# Reshaping a nanobody against a UPF0102 protein

The target was UPF0102 protein BGO39_27430 from unclassified Chloroflexota, or possibly one domain of it: MERRARKTLGNLGERLAAGKLTEMGYRIISTNWRCEIGELDIVAWHGDCLTFVEVRTRRGGRAGTPEESITPVKRQRLQNLVEAYLISHTELQDGKGQPPPCRVDLAAVEFEPGGKLVRLDLIENIIN

The starting binder was a nanobody: QVQLQESGGGLVQAGGSLRLSCAASGRTSGLFTMGWFRQAPGKEREFVTAIRWVFGNTNYADSVKGRFTISRDNAKNTAYLQMNSLKPEDTAVYYCAGGSSLRGGDEESYDYWGQGTQVTVSS

Computed backbone of the complex, before any changes:
Amino acid sequence: MERRARKTLGNLGERLAAGKLTEMGYRIISTNWRCEIGELDIVAWHGDCLTFVEVRTRRGGRAGTPEESITPVKRQRLQNLVEAYLISHTELQDGKGQPPPCRVDLAAVEFEPGGKLVRLDLIENIIN
Amino acid sequence: QVQLQESGGGLVQAGGSLRLSCAASGRTSGLFTMGWFRQAPGKEREFVTAIRWVFGNTNYADSVKGRFTISRDNAKNTAYLQMNSLKPEDTAVYYCAGGSSLRGGDEESYDYWGQGTQVTVSS
């Protein structure tokens, strides 16, 4: 019951993030892309930049912010996932074999305990 | 198949500088890490430095940190190694290496190797 409610809230967070990205002019090309080392939540073009959006959803204010869950270990895993995506999508390379400009963004989604959305922010470039 | 071509080696006096280049050609689509290793006479080949192609993260062996700088030019598929404050201990054959591994320091992580270029630092 508690696990099902948490999964449902995470799914809602991802849908809300996708909607906001679309409103901001992102063109989503993949959601929940999976490989042997993990999953990328949203892959989207923003202009010429290939953007990977990590969605972090929180309920209630007692836990840290969504940003605080992005540890150095998690950053490394996201970099590895992005590079795995690019290796499997060589059609995205230019004529010199270069991948497009890339960045990783965070969609920070927060709900009140009662389920009302109170935050939906995009934080750009969480990996340098 | 990826080919790596080193250039820029030579003889230099202690305290001097050299810049090595490594041009990558062929099917570079899987080339996400480029690095430099070196092998002095009678010694095992050792890691010097590496750079990730997409995010630009760098890693340096302690013995060269602060003196050597790795960089890249994505348009030319070329990595550069700027070597400053050279010491006789830096004398070695320098090898460019490339691969899709993200770790950077382990020889087994690199799939492609150049032929090597000699760097000799005289005292």
């Amino acid at each position: 019951m508690e696990r099902r409610a948490r999964k449902t809230l995470g799914n809602l967070g991802e849908r809300l993030a996708a909607g906001k990205l679309t409103e901001m002019g992102y063109r989503i090309i993949s959601t929940n892309w999976r490989c042997e080392i993990g999953e990328l939540d949203i892959v989207a073009w923003h202009g010429d930049c290939l953007t990977f959006v990590e969605v972090r959803t929180r309920r209630g204010g007692r836990a840290g912010t969504p940003e605080e869950s992005i540890t150095p270990v998690k950053r490394q895993r996201l970099q590895n996932l992005v590079e795995a995506y690019l290796i499997s999508h060589t059609e995205l390379q230019d004529g010199k074999g270069q991948p497009p400009p890339c960045r990783v963004d965070l969609a920070a989604v927060e709900f009140e305990p009662g389920g009302k959305l109170v935050r939906l922010d995009l934080i750009e470039n969480i990996i340098n | 198949q990826v080919q790596l071509q080193e250039s820029g080696g030579g003889l230099v006096q202690a305290g001097g500088s050299l810049r090595l280049s490594c041009a990558a050609s062929g099917r570079t689509s899987g080339l996400f890490t480029m690095g430099w290793f070196r092998q002095a006479p009678g010694k095992e080949r050792e890691f010097v430095t590496a750079i990730r192609w997409v995010f630009g993260n760098t890693n340096y062996a302690d013995s060269v940190k602060g003196r050597f700088t790795i960089s890249r030019d994505n348009a030319k598929n070329t990595a550069y190694l700027q070597m400053n404050s050279l010491k006789p201990e830096d004398t070695a054959v320098y090898y460019c290496a490339g691969g899709s591994s993200l770790r950077g320091g382990d020889e087994e992580s690199y799939d492609y190797w150049g032929q090597g270029t000699q760097v000799t630092v005289s005292s």

The site comprised a helical stretch of the target from Gln76 to Thr90, the loop after it, and neighbours including Ile127. The nanobody initially set Phe32 (CDR1), Val54 and Phe55 (CDR2), and Leu102 (CDR3) against the helix, while its framework residues Asn74 and Asn77 hydrogen-bonded to target Gln98.

Numbering is sequential along each chain and follows no antibody scheme. Nothing was tested at the bench: all structures and binding effects were computed. Each design was made from, and compared with, the best so far, called the reference.

## 1. p.Trp53Asn

Binder Trp53 in CDR2 only grazed target Gln98. Asparagine was predicted to boost binding, and this design became the reference. Asn53 lightly brushed target Gln98 and Pro99, too little to explain the gain.

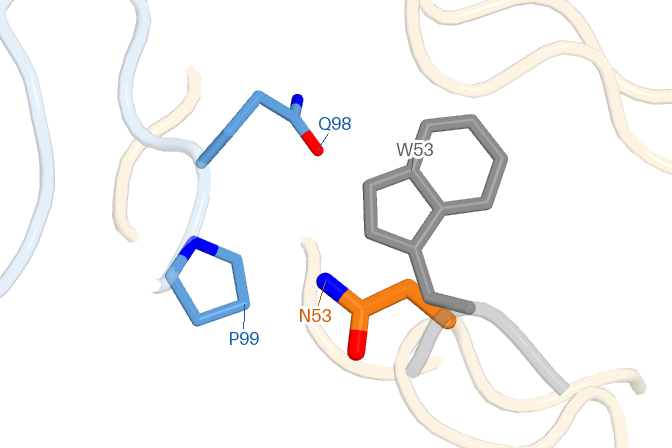
The p.Trp53Asn mutation, with the old side chain gray, the new one orange, and target Gln98 and Pro99 blue. Here and below, any dashes link polar atoms that lie close in one sampled model; the text goes by what most predictions agree on, which may be fewer bonds.

## 2. p.Thr28Arg + p.Phe32Asn + p.Phe55Lys

Binder Thr28 hydrogen-bonded to the target's Lys96 backbone, Phe32 lay against target Glu83 and Ile87, and Phe55 covered target Gln79, Val82, Glu83 and Ile127. The combination was predicted to diminish binding sharply, and the nanobody could not be placed reliably. Trading two aromatic rings for polar groups probably cost hydrophobic packing, though no mutation was isolated.

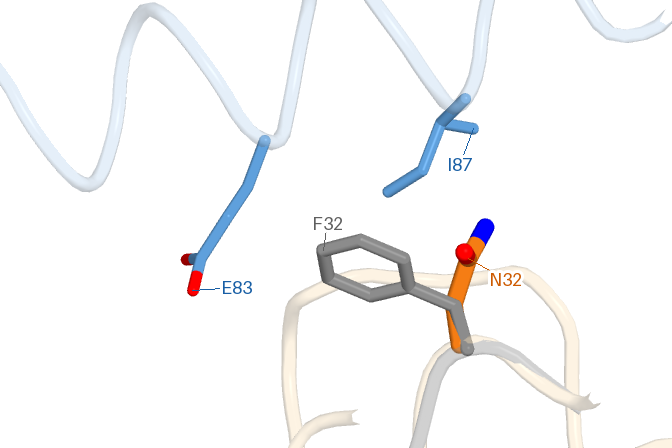
The p.Phe32Asn mutation overlaid on the reference pose, beside target Glu83 and Ile87.

## 3. p.Ser29Ala + p.Asn57Met

Binder Ser29 made a backbone hydrogen bond to target Gln93, and Asn57 hydrogen-bonded to target Gln79. Predicted binding was greatly diminished, leaving no trustworthy complex. Methionine cannot reproduce an amide's hydrogen bonding, a plausible cause, but the alanine may also have mattered.

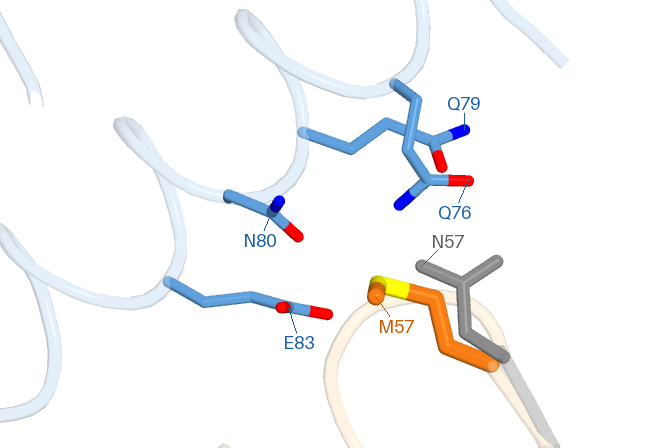
The p.Asn57Met mutation overlaid on the reference pose, near target Gln76, Gln79, Asn80 and Glu83.

## 4. p.Thr28Glu + p.Phe55Gln + p.Leu102Lys

Binder Thr28 bonded to target Lys96, Phe55 bridged the target's helix and Ile127, and Leu102 rested on target Glu83, Ala84 and Ile87. These replacements were predicted to diminish binding severely. No dependable arrangement emerged, perhaps because two nonpolar contacts with the helix turned polar together.

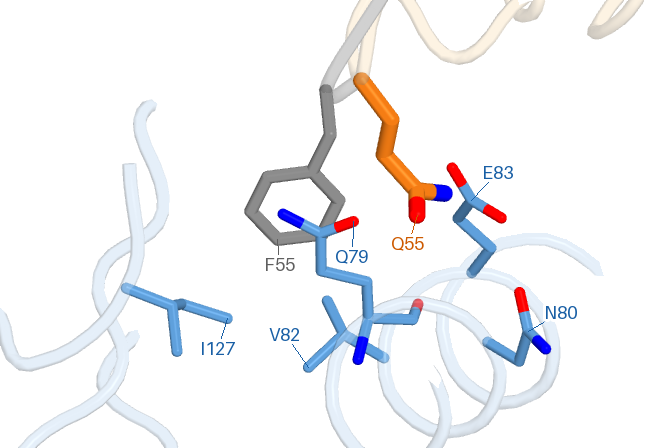
The p.Phe55Gln mutation overlaid on the reference pose, among target Gln79, Val82, Glu83 and Ile127.

## 5. p.Ser29Gln + p.Phe32Val + p.Phe55Lys

Binder Ser29 reached target Gln93, while the Phe32 and Phe55 rings lay along the helix. Binding was greatly diminished in the prediction, and the geometry was uncertain. Valine kept position 32 nonpolar but offered less surface. The loss of Phe55, shared with designs 2 and 4, was another suspect, though never tested alone.

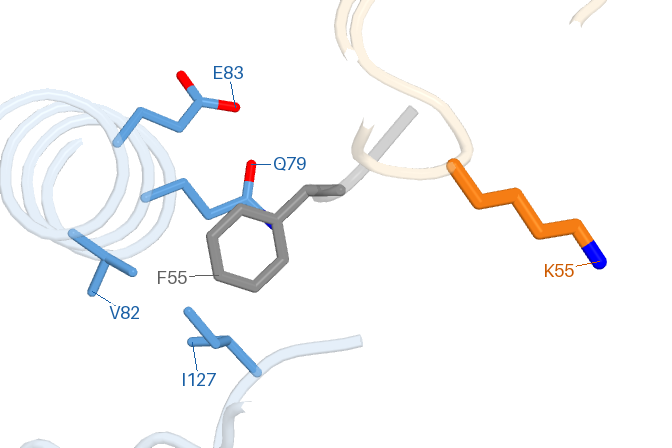
The p.Phe55Lys mutation overlaid on the reference pose, among target Gln79, Val82, Glu83 and Ile127.

## 6. p.Val54Leu

Binder Val54 sat against target Glu83 and Leu86. Adding one carbon was predicted to diminish binding steeply. Leu54 kept both partners and reached target Cys102, but binder Asn77 lost its hydrogen bond to target Gln98. In this setting, the longer side chain may have nudged the framework away from the target's loop.

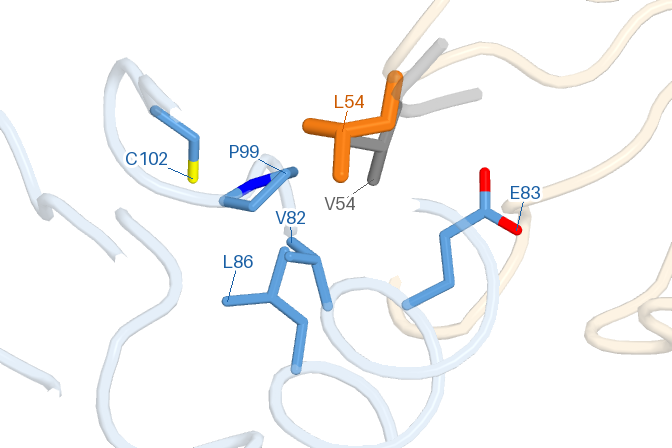
The p.Val54Leu mutation with target Glu83, Leu86 and Cys102.

## 7. p.Leu102Phe

Binder Leu102 contacted target Glu83, Ala84 and Ile87. Phenylalanine greatly diminished predicted binding, and no reliable placement was found. A rigid ring may not have fitted where leucine did, at least with the nanobody seated as in this reference.

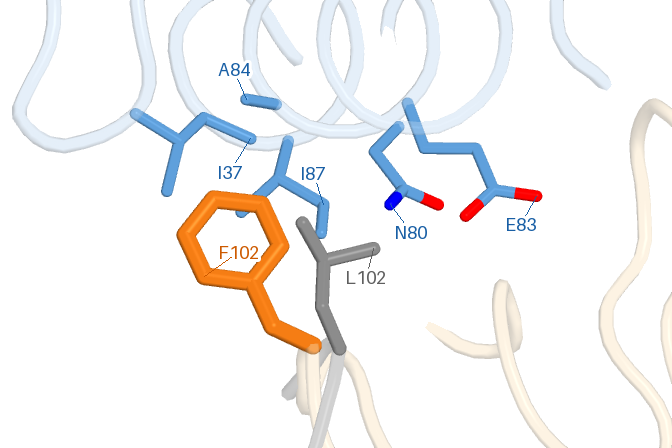
The p.Leu102Phe mutation with target Asn80, Glu83, Ala84 and Ile87.

## 8. p.Phe32Tyr

Binder Phe32 leaned on target Glu83 and Ile87. The added hydroxyl was predicted to diminish binding heavily, leaving the complex poorly defined. Burying a hydroxyl without a hydrogen-bond partner is costly, which could explain the result, as could crowding.

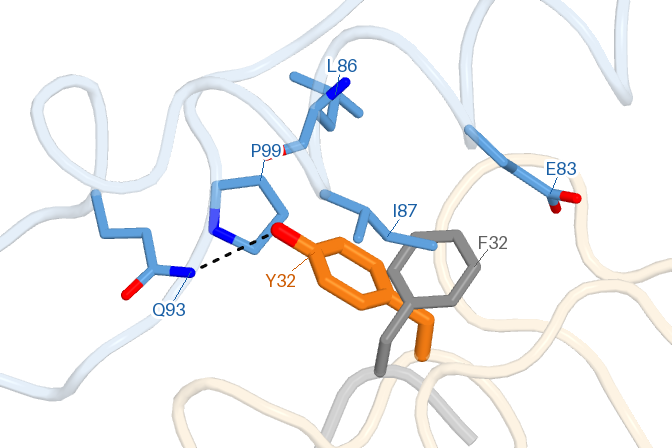
The p.Phe32Tyr mutation with target Glu83, Leu86 and Ile87.

## 9. p.Gly104Pro

Binder Gly104 in CDR3 had no lasting contact with the target. Proline left predicted binding essentially unchanged, so design 1 remained the reference. Pro104 found no regular partner either, and the loop apparently tolerated a stiffer backbone.

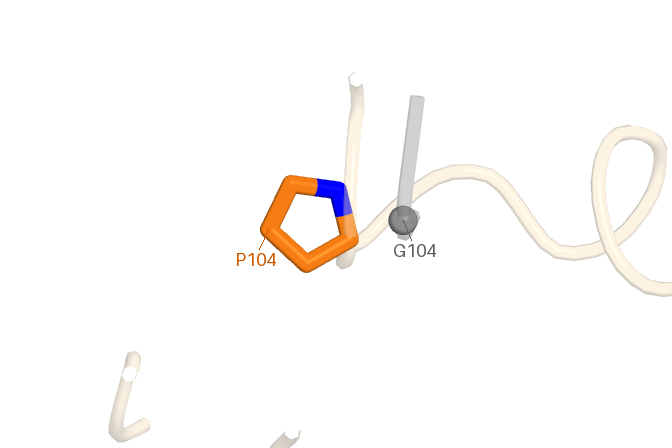
The p.Gly104Pro mutation, with no target residue near enough to draw.

## 10. p.Ser29Phe + p.Val54Leu + p.Leu102Phe

Binder Ser29 had its backbone bond to target Gln93, Val54 met target Glu83 and Leu86, and Leu102 met target Glu83, Ala84 and Ile87. Together the mutations were predicted to boost binding, and all three entered the reference.

The nanobody shifted. Its Phe29 nestled among target Leu86, Thr90, Leu92, Gln93, Gln98 and Pro99, and formed a backbone-to-backbone hydrogen bond with target Gly97. Binder Leu54 now only skimmed the surface, and Phe102 had no persistent contact. Binder Arg52 exchanged packing against target Glu83 for packing and hydrogen bonding with target Gln79, while binder Thr28 and Asn74 lost their bonds to the loop.

Since the other two mutations had each been unfavorable alone, Phe29 probably supplied a new anchor, with the shift perhaps relieving their crowding. It was not tested separately, however.

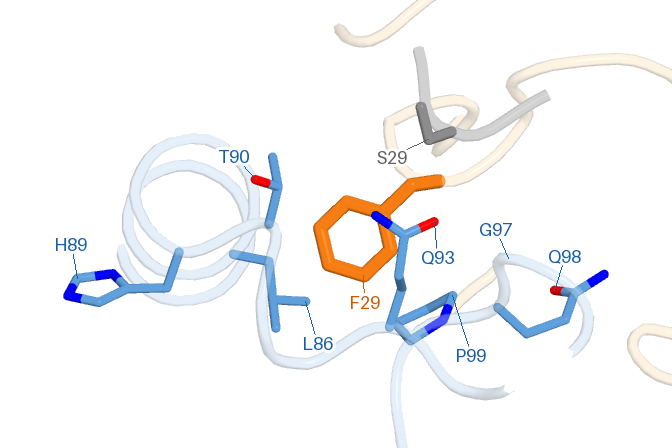
The p.Ser29Phe mutation among target Leu86, Thr90, Gln93, Gly97, Gln98 and Pro99.

## 11. p.Phe29Leu + p.Arg52Glu + p.Asn57Gln

Binder Phe29 lay between the target's helix and loop. Binder Arg52 hydrogen-bonded to target Gln79 and Asn80 and formed a salt bridge with target Glu83, while binder Asn57 also bonded to that glutamine. The trio was predicted to diminish binding drastically, and no credible pose remained. Glutamate would likely repel target Glu83, although the smaller residue at 29 and longer amide at 57 could have contributed.

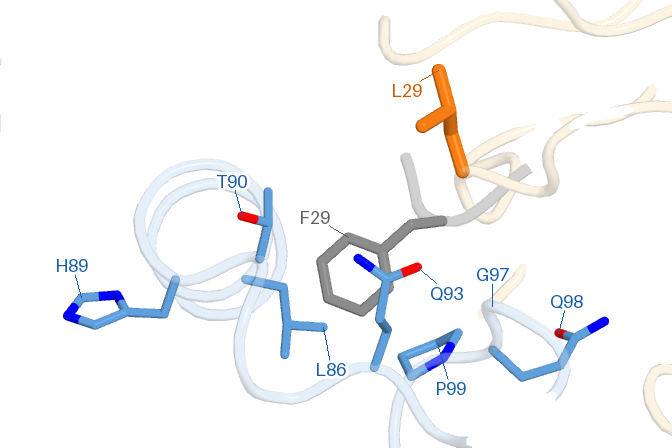
The p.Phe29Leu mutation overlaid on the reference pose, near target Leu86, Thr90, Gln93 and Pro99.

## 12. p.Asn53Met + p.Gly104Pro

Neither Asn53 nor Gly104 of the binder consistently touched the target. The pair boosted predicted binding and was carried forward. Neither new residue engaged the target, but binder Asn74 regained its backbone hydrogen bond to target Gln98, and binder Phe55 stopped resting on target Glu83. An indirect effect on loop shape was possible. Proline had been neutral in an earlier reference, which did not establish methionine as the cause here.

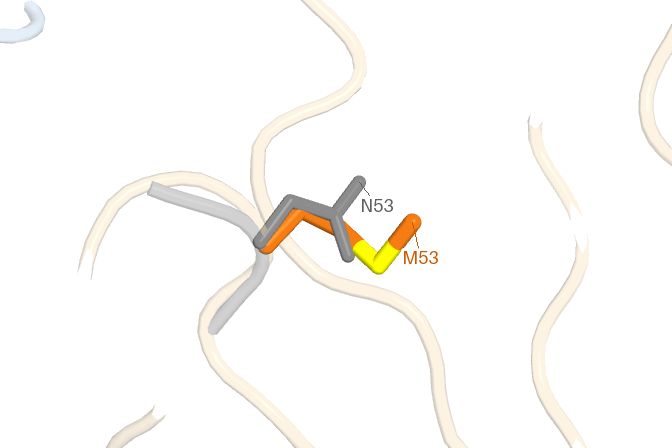
The p.Asn53Met mutation, with no target residue within drawing range.

## 13. p.Arg52Ser + p.Asn57Asp + p.Ser100Asn

Binder Arg52 engaged target Gln79, Asn80 and Glu83, Asn57 bonded to target Gln79, and Ser100 brushed target Glu83 and Ile87. The prediction was for much diminished binding.

Ser52 only grazed target Gln79, and Asn100 grazed target Glu83. Asp57 kept the hydrogen bond and added contact with target Asn128. Binder Phe55 reached target Cys102, but binder Asn74 lost its bond. The added contacts probably could not repay the loss of arginine's polar network.

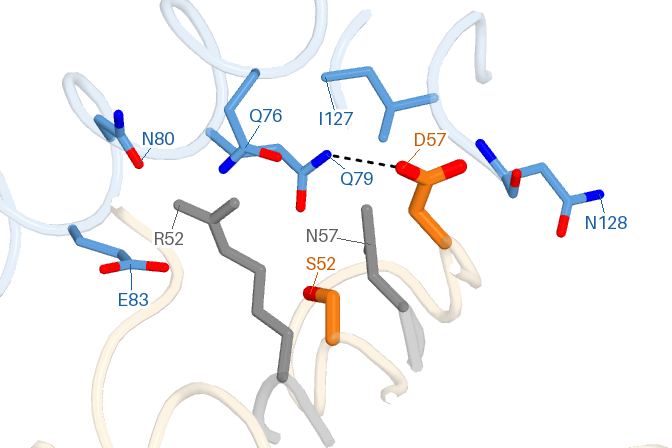
The p.Arg52Ser + p.Asn57Asp mutations with target Gln79, Asn80, Glu83 and Asn128.

## 14. p.Arg52Tyr

Binder Arg52, the partner of target Gln79, Asn80 and Glu83, was replaced alone. Tyrosine was predicted to diminish binding profoundly, with no well-defined complex. This isolated the position's importance: a neutral ring cannot form the salt bridge and probably could not match arginine's hydrogen bonding.

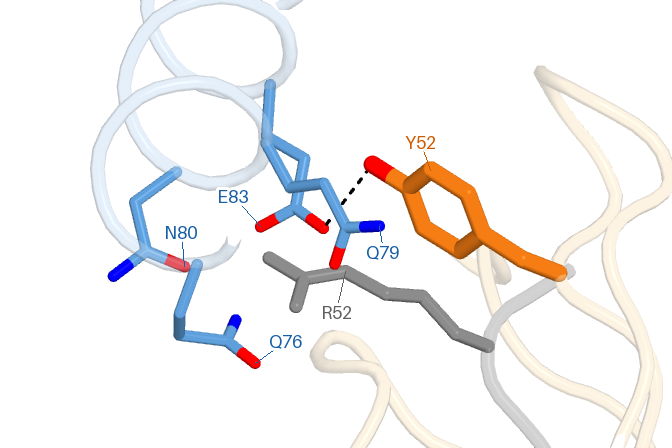
The p.Arg52Tyr mutation with target Gln76, Gln79, Asn80 and Glu83.

## 15. p.Glu107Pro

Binder Glu107 in CDR3 lacked a stable target partner. Predicted binding held about level, and the mutation was not kept. Pro107 likewise stayed unengaged, consistent with a position outside the interface.

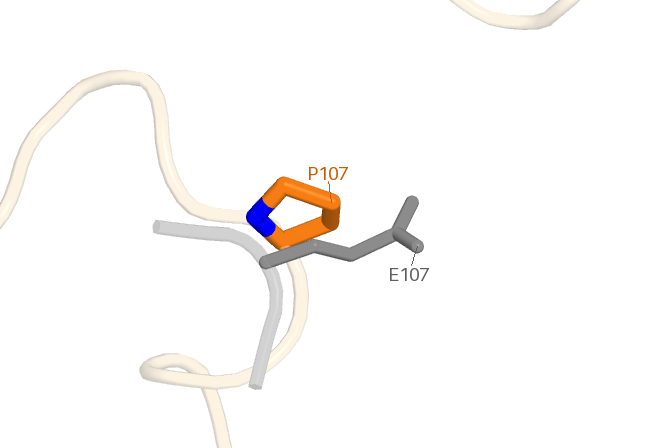
The p.Glu107Pro mutation, with no target residue close enough to show.

## 16. p.Arg52Leu + p.Leu54Met + p.Asn57Arg

Binder Arg52 and Asn57 formed the polar network around target Gln79, while Leu54 lightly touched target Val82, Glu83, Leu86 and Pro99. The set was predicted to diminish binding strongly, and the nanobody's position was unresolved. Leucine removed the charge at 52, and arginine at 57 apparently did not compensate, though the individual effects could not be separated.

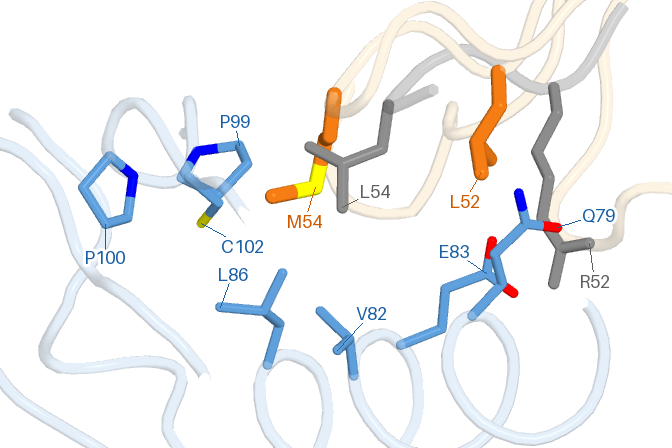
The p.Arg52Leu + p.Leu54Met mutations with target Gln79, Val82, Glu83, Leu86 and Pro99.

## The resulting nanobody

Design 12 was the best overall, with predicted binding greatly boosted over the start: QVQLQESGGGLVQAGGSLRLSCAASGRTFGLFTMGWFRQAPGKEREFVTAIRMLFGNTNYADSVKGRFTISRDNAKNTAYLQMNSLKPEDTAVYYCAGGSSFRPGDEESYDYWGQGTQVTVSS

It carried p.Ser29Phe + p.Trp53Met + p.Val54Leu + p.Leu102Phe + p.Gly104Pro, and its interface was modelled with confidence.

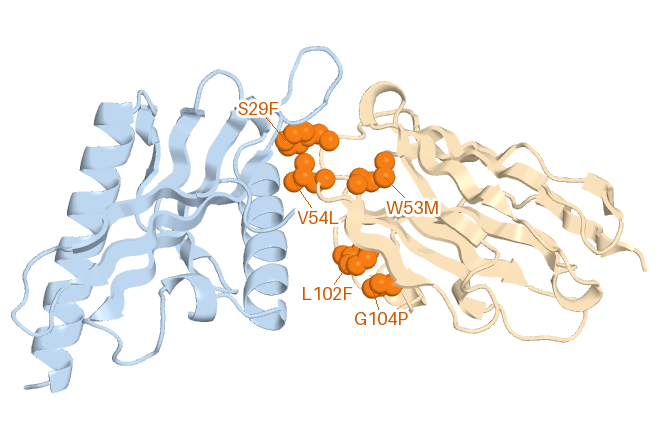
The final complex, with the target pale blue, the binder pale orange, and side chains that differ from the start as orange spheres.

## What this target wants

The predictions favored three aromatic contacts from the binder: Phe29 between target Leu86, Thr90 and the following loop; Phe32 against target Glu83, Leu86 and Ile87; and Phe55 against target Gln79, Val82 and Ile127. Of these, only position 32 was tested alone.

They also favored a polar network. Binder Arg52 offered a long, positive side chain to target Gln79, Asn80 and Glu83, binder Asn57 added a short amide beside target Gln79, and framework Asn74 and Asn77 held target Gln98.

The predictions argued against polar replacements for the rings at 32 and 55, even tyrosine at 32, and against neutral or acidic residues at 52. Enlarging binder residue 54 or 102 alone was also disfavored, yet both changes were accommodated together with Phe29, so their value appeared to depend on how the nanobody sat.